# Mutating a nanobody against a HEAT repeat domain-containing protein

The target is a HEAT repeat domain-containing protein: MVNIGEDRELLKELREITKNKEIWNVVINEVAAKLNENHSDDVKAKVLWLLGEMGLNHPLEVEKYVADIASYLHDDCSKLRERSVNALGRIGRADKHLIVPYLDKIMEMRKNNVEFVFIA

The starting nanobody, numbered sequentially along its chain: QVQLQESGGGLVQAGGSLRLSCAASGSTKKFLAMGWYRQAPGKEREFVAGIRISGSTKYADSVKGRFTISRDNDTVYLQMNSLKPEDTAVYYCAAGFRSFSWRAESMAYWGQGTQVTVSS

Predicted structure:
């Protein structure tokens, strides 16, 4: 069961983490854990976005969560699918090896979703 | 290195008030969480009050309505009103970068403690 009050507080904390890049390398594990907890799509969308940003700057620290991020490539929610693709793209810019197992699915989604913006 | 220093403890009659302070130094990173724990003789250390980087607060049921936590940069305060003999304990300041759990093992840094004694 989703706790609406808990998710509101979590979104506030995620926004503060976003503003404080100096702590990203020490909070990545805590941020990523939220993908495997019972939270709303809004929380998950924010987490996916933030993990992409964190992975661009700290690819080695995000590496073990790439599979969790990629599991959202198949999510029923289109926003979560978009955030997953974008996060994997950012992580791949930092280290392409990390996203190789998911390239076929990423390319399929890019081809079939005109609302996604893919730069390269 | 990170150092936490408590102050403000002492002896007070039941019904009285005390204000604890905890100054953090040596850290170049803003803590995700800061809080207060207490340990009475022969008992386990228990959570009292906490404040997160977002400003969100949490209180143990036993102190809710009587204690107020607040934060100014890396200094955290605990205003303790309507003190009872059962509030007698060593009070510890703690800080960390761990998840949204207030379990003691989630906190990375601890102060040395300040004694609070409430006489009947």
């Amino acid at each position: 069961m989703v706790n609406i009050g808990e998710d509101r507080e979590l979104l506030k904390e995620l926004r503060e983490i976003t503003k404080n890049k100096e702590i990203w390398n020490v909070v990545i594990n805590e941020v990523a854990a939220k993908l495997n907890e019972n939270h709303s799509d809004d929380v998950k969308a924010k987490v996916l976005w933030l993990l992409g940003e964190m992975g661009l700057n700290h690819p080695l620290e995000v590496e073990k969560y790439v599979a969790d991020i990629a599991s959202y490539l198949h999510d029923d929610c289109s926003k979560l699918r978009e955030r997953s693709v974008n996060a994997l793209g950012r992580i791949g810019r930092a280290d392409k090896h990390l996203i190789v197992p998911y390239l076929d699915k990423i390319m399929e989604m890019r081809k079939n979703n005109v609302e996604f913006v893919f730069i390269a | 290195q990170v150092q936490l220093q408590e102050s403000g403890g002492g002896l007070v009659q039941a019904g009285g008030s005390l204000r604890l302070s905890c100054a953090a130094s040596g850290s170049t990173k803003k803590f995700l969480a800061m809080g207060w724990y207490r340990q009475a003789p022969g008992k386990e250390r228990e959570f009292v009050a906490g404040i997160r980087i977002s400003g969100s607060t949490k209180y143990a049921d036993s102190v809710k309505g009587r204690f107020t936590i607040s934060r100014d940069n890396d200094t955290v305060y605990l205003q303790m009103n309507s003190l009872k003999p059962e509030d007698t304990a060593v009070y510890y300041c703690a800080a960390g970068f761990r998840s949204f759990s207030w379990r003691a093992e989630s906190m990375a840094y601890w102060g040395q403690g300040t004694q609070v004694t409430v006489s009947s």

All structures and effects on binding described here are computed predictions, not measurements.

1. What do S54K in the binder's CDR2 and F97L in its CDR3 do? The starting design has no reliable pose, so the partners of Ser54 and Phe97 are unknown. The variant comes out behind in the prediction. It is also unplaced, leaving no contacts to explain why.

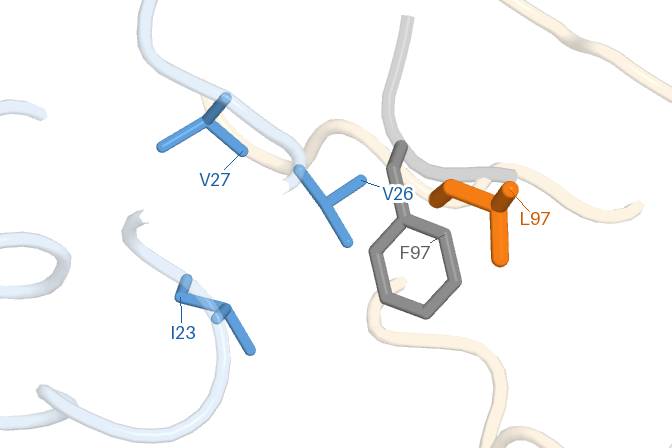
F97L near target Ile23, Val26 and Val27, with the old side chain gray, the new one orange and target residues blue. Each close-up shows one of several predicted models, with close polar atoms joined by dashes; the text follows the consensus of the predictions, so the two can differ.

2. How do K29D and L32K in CDR1 compare with the start? Neither Lys29 nor Leu32 has known contacts. The calculation disfavors the pair, again without a dependable pose to interpret.

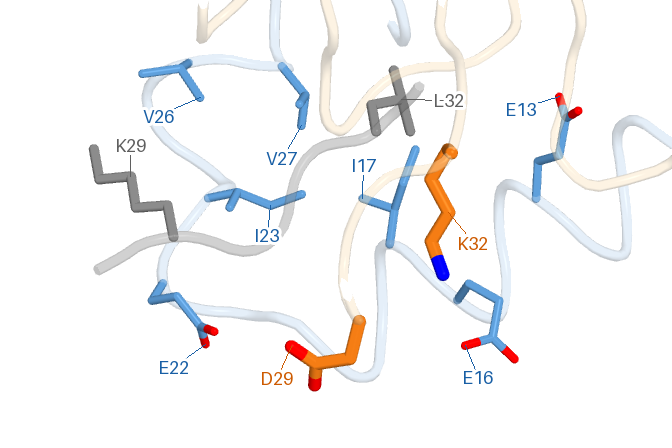
K29D and L32K with target Glu13, Ile17, Glu22 and Val27.

3. What about F97M alone? With Phe97's partners still unknown, methionine is predicted to bind more weakly. Losing the aromatic ring may matter, but no settled structure shows how.

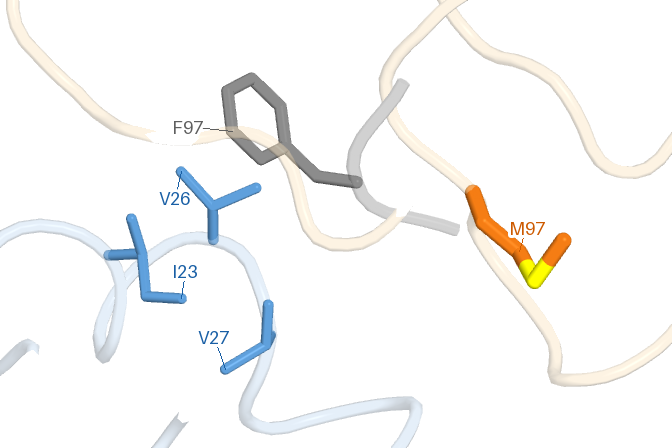
F97M beside target Ile23, Val26 and Val27.

4. What happens when K30Y and F97Y replace the unplaced Lys30 and Phe97? The pair comes out ahead in the prediction and becomes the current lead. A credible pose emerges, with binder Tyr30 against target Glu22 and binder Tyr97 on target Val26 and Val27. Covering those helical valines plausibly helps, though neither mutation can be credited alone.

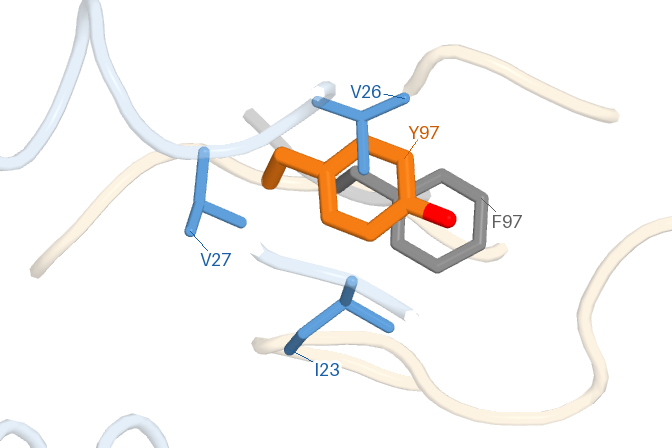
F97Y with target Ile23, Val26 and Val27.

5. How does this lead respond to Y97D and F100Y? Tyr97 covers the two target valines, while Phe100 rests against target Glu6, Glu9 and Leu10. Predicted binding is far weaker, and the pose becomes uncertain. A charged aspartate probably suits the nonpolar valines poorly, although F100Y may contribute.

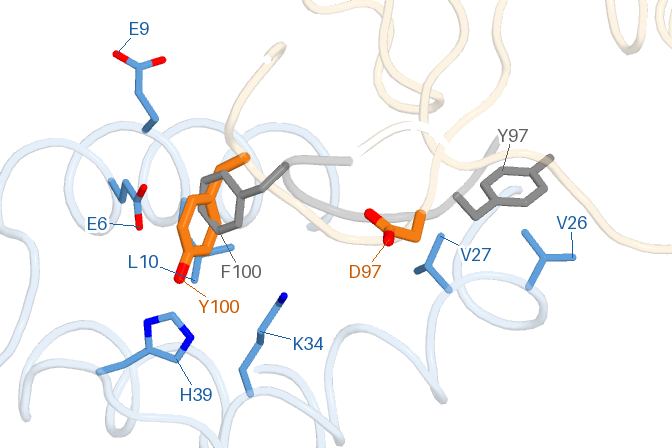
Y97D and F100Y with target Glu6, Glu9, Leu10, Val26 and Val27.

6. What does S56R do where Ser56 hydrogen-bonds to target Glu9? The calculation strongly disfavors it, and no reliable pose remains. Arginine complements glutamate in charge, but may be too long for this spot.

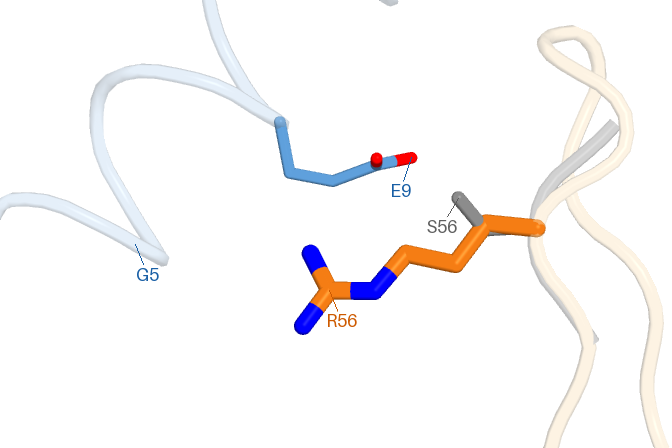
S56R laid onto the earlier pose, near target Gly5 and Glu9.

7. How do S54T and F100W fare? Ser54 hydrogen-bonds to target Glu9 and touches target Lys12, and Phe100 meets target Glu6, Glu9 and Leu10. The variant is inferior by the score and cannot be placed with confidence. Both side chains grow, so crowding along this helix is possible.

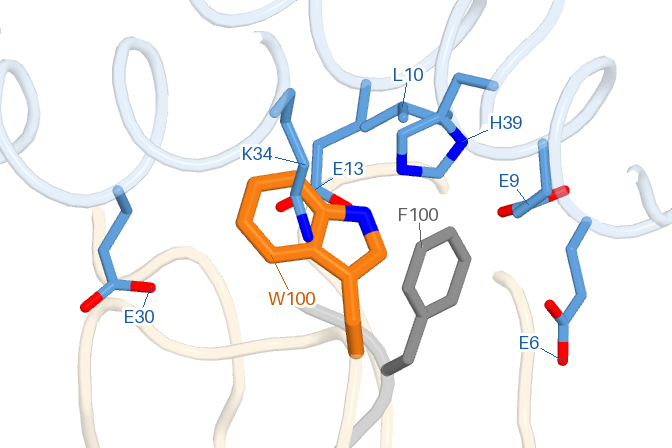
F100W with target Glu6, Glu9 and Leu10.

8. What follows from Y30F and L32V? Tyr30 leans on target Glu22, and Leu32 reaches target Glu13, Ile17 and Val27. This design is predicted to bind more weakly. Its contacts are unresolved, though the shorter valine might cover the target's nonpolar side chains less well.

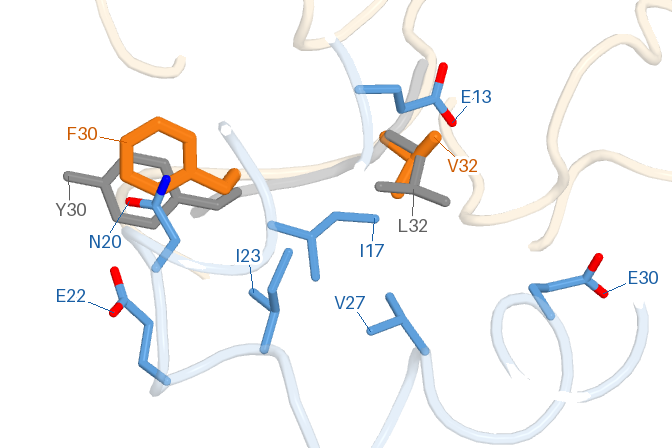
Y30F and L32V with target Glu13, Ile17, Glu22 and Val27.

9. What about Y30R with R52T? Tyr30 contacts target Glu22, while Arg52 forms a salt bridge with target Glu13. The pair falls behind in the prediction and has no clear pose. Threonine cannot preserve the salt bridge, which may account for part of the loss.

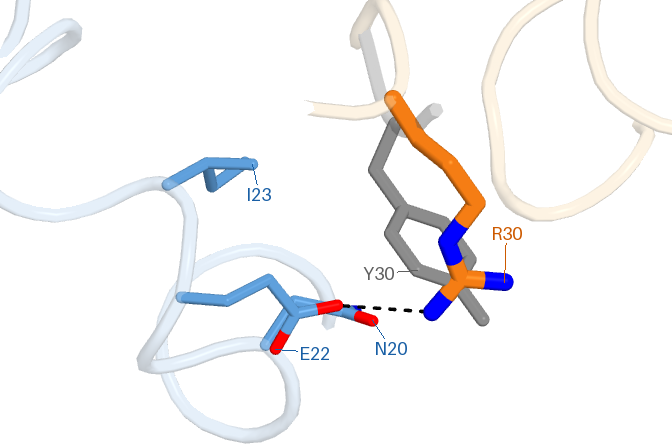
Y30R near target Asn20, Glu22 and Ile23.

10. How do S54E and Y97F affect the current lead? Ser54 contacts target Glu9 and Lys12, and Tyr97 lies over target Val26 and Val27. The variant is far inferior by the score, with no trustworthy pose. Repulsion between the new glutamate and target Glu9 could be responsible, as could the missing tyrosine hydroxyl.

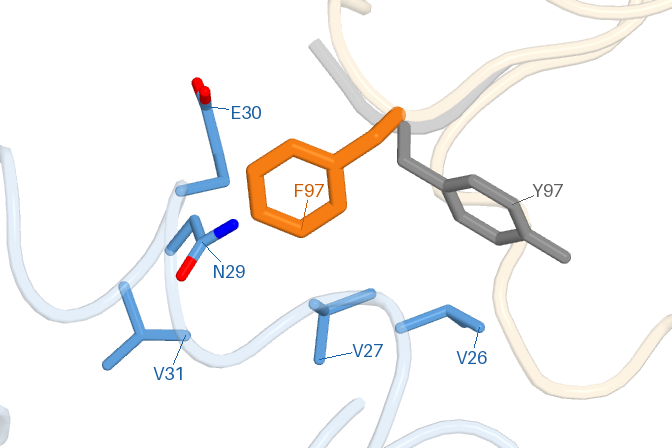
Y97F laid onto the earlier pose, with target Val26, Val27 and Glu30.

11. What does Y30V do in place of the ring resting on target Glu22? It is predicted to bind more tightly and becomes the current lead. Binder Val30 meets target Asn20, in a loop, and Ile23, in the following helix, although binder Ser99 loses a hydrogen bond to target Glu13. A compact nonpolar side chain seems to fit this corner better.

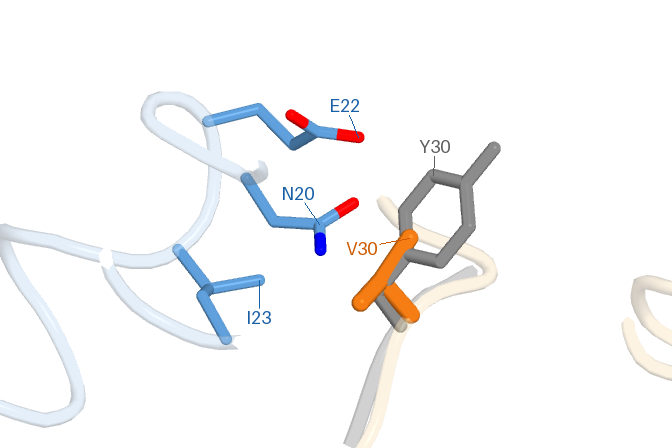
Y30V beside target Asn20, Glu22 and Ile23.

12. What happens when S99F and F100G move a ring one place along CDR3? Ser99 hydrogen-bonds to target Glu30 through both side chain and backbone, and Phe100 touches target Glu6, Glu9 and Leu10. The calculation favors the pair, and both mutations join the current lead. Binder Phe99 keeps the backbone bond and nestles among target Leu10, Glu13, Ile17, Glu30, Val31 and Lys34, while Gly100 makes no lasting contact. Binder Arg52 gains packing against target Glu13, and binder Ser56 regains its bond to target Glu9. Burying the ring between helices probably helps, though glycine's flexibility may contribute too.

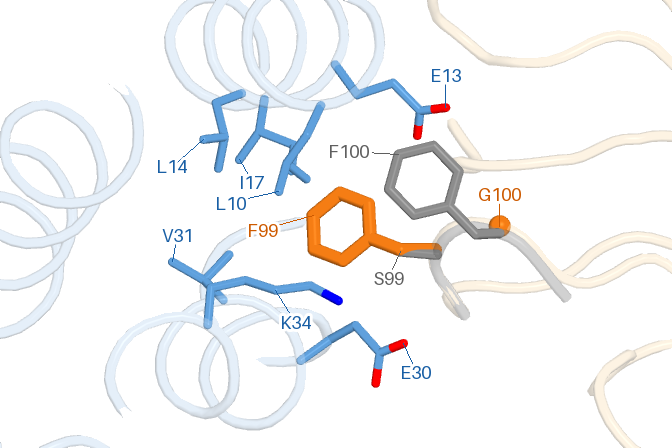
S99F and F100G with target Leu10, Ile17, Glu30, Val31 and Lys34.

13. What is the effect of Y97E alone? Tyr97 now covers target Ile23, Val26 and Val27. The mutant comes out far behind in the prediction. Glu97 only grazes target Glu30, and the pose shifts: binder Val30 leaves its corner for target Val26, and binder Arg98 approaches the like-charged target Lys34. The nonpolar patch apparently cannot accommodate a carboxylate in place of the ring.

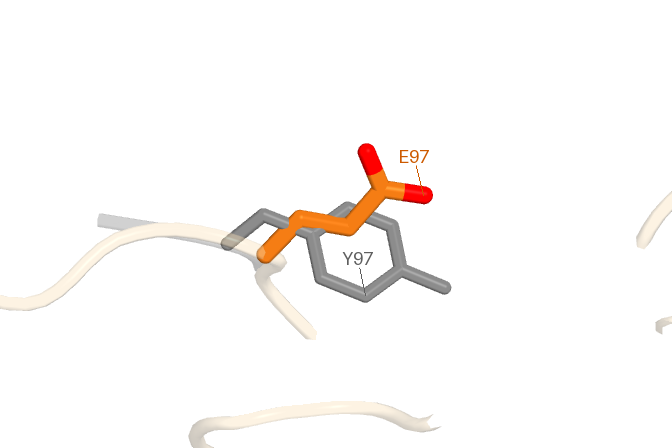
Y97E, with the earlier binder laid onto the new pose.

14. How do V30R and F99S fare? Val30 sits against target Asn20, Glu22 and Ile23, and Phe99 fills the space around target Leu10, Ile17 and Val31. Much weaker binding is predicted. Arg30 merely brushes the corner, Ser99 retains only the backbone bond, and binder Tyr97 loses target Ile23. Reduced packing at both mutated sites is the likely cost.

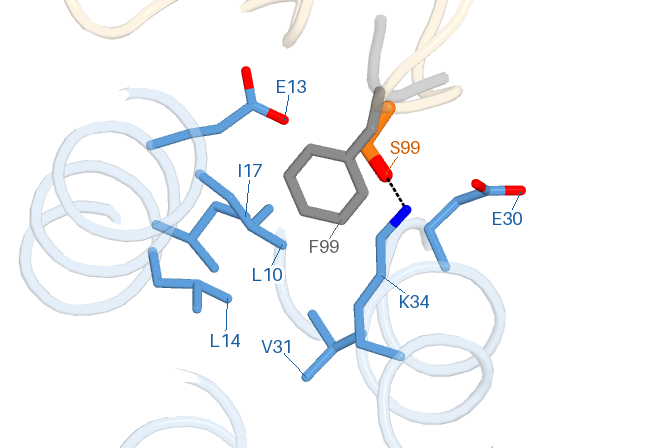
F99S with target Leu10, Ile17, Glu30 and Val31.

15. What do Y97M and F99K do together? Tyr97 covers target Ile23, Val26 and Val27, while Phe99 lies between the target helices. The pair is heavily disfavored by the calculation, and the pose is no longer dependable. Losing both rings and offering a charge to a largely nonpolar pocket could explain this.

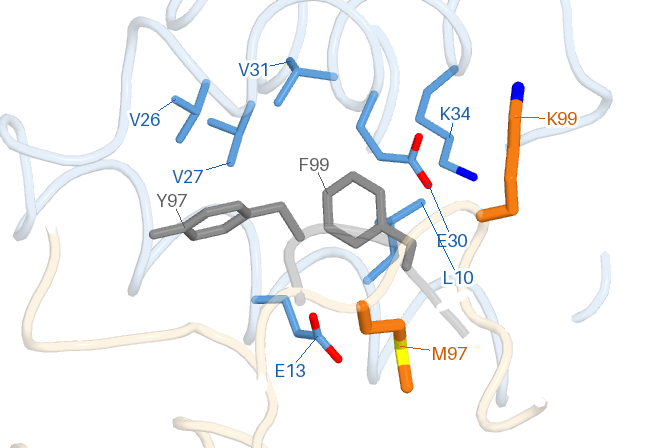
Y97M and F99K laid onto the earlier pose, with target Leu10, Val26, Val27 and Val31.

16. What does F99H do to the ring lodged among target Leu10, Ile17 and Val31? The variant is predicted to bind far more weakly. His99 keeps the backbone bond, touches target Leu10 and Lys34, and hydrogen-bonds to target Glu13, but loses target Ile17 and Val31. The added polar bond appears a poor trade for hydrophobic burial.

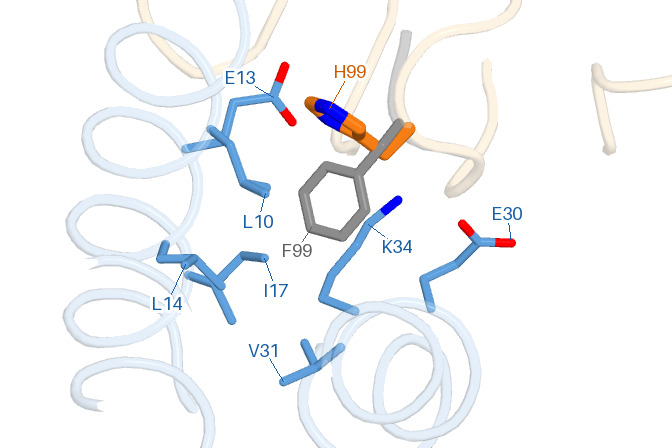
F99H with target Leu10, Glu13, Ile17, Val31 and Lys34.

17. What about V30L with S56Y? Val30 touches target Asn20, Glu22 and Ile23, and Ser56 hydrogen-bonds to target Glu9. The result is inferior by the score. Leu30 retains only target Asn20, Tyr56 lies against target Glu9 and Lys12, and binder Ser54 also loses its bond to Glu9. The larger side chains may fit less closely.

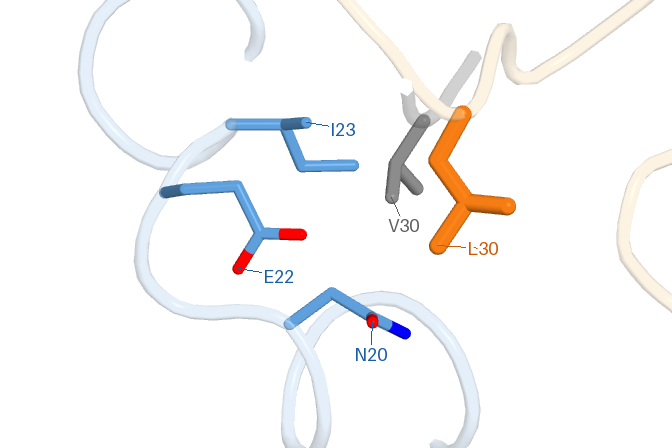
V30L near target Asn20, Glu22 and Ile23.

18. How do S56N and M107F compare with the current lead? Ser56 bonds to target Glu9, whereas Met107 has no consistent target partner. The prediction is about level, so the lead stays. Asn56 touches target Glu9 without the hydrogen bond, and Phe107 makes no stable contact, suggesting some tolerance at both positions.

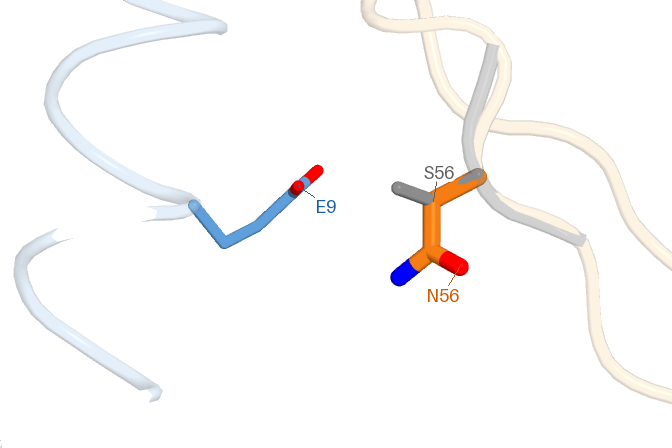
S56N beside target Glu9.

The best design overall comes from trial 12, carries K30V, F97Y, S99F and F100G, and is predicted to bind far more tightly than the start: QVQLQESGGGLVQAGGSLRLSCAASGSTKVFLAMGWYRQAPGKEREFVAGIRISGSTKYADSVKGRFTISRDNDTVYLQMNSLKPEDTAVYYCAAGYRFGSWRAESMAYWGQGTQVTVSS

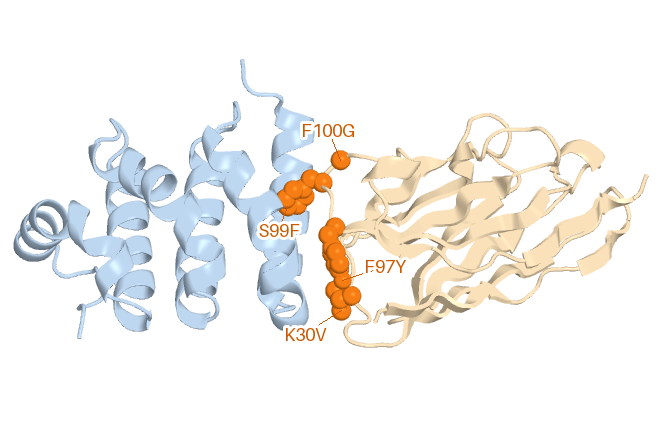
The final complex, with the target pale blue, the binder pale orange and side chains that differ from the start as orange spheres.

The predictions favor a binder that covers this target's nonpolar helical surfaces with two CDR3 rings: Phe99 among target Leu10, Ile17 and Val31, and Tyr97 over target Ile23, Val26 and Val27. In CDR1, they favor compact Val30 beside target Asn20 and Ile23, with Leu32 reaching target Ile17 and Val27.

Polar contacts surround this core. Binder Arg52 and Arg98 form salt bridges with target Glu13 and Glu30, respectively. Binder Thr28 hydrogen-bonds to target Glu22, as binder Ser54 and Ser56 do to target Glu9. The calculations argue against an acid at binder position 97, polar replacements at 99, and bulky side chains at 30, 54 and 56, although much of that evidence comes from paired mutations.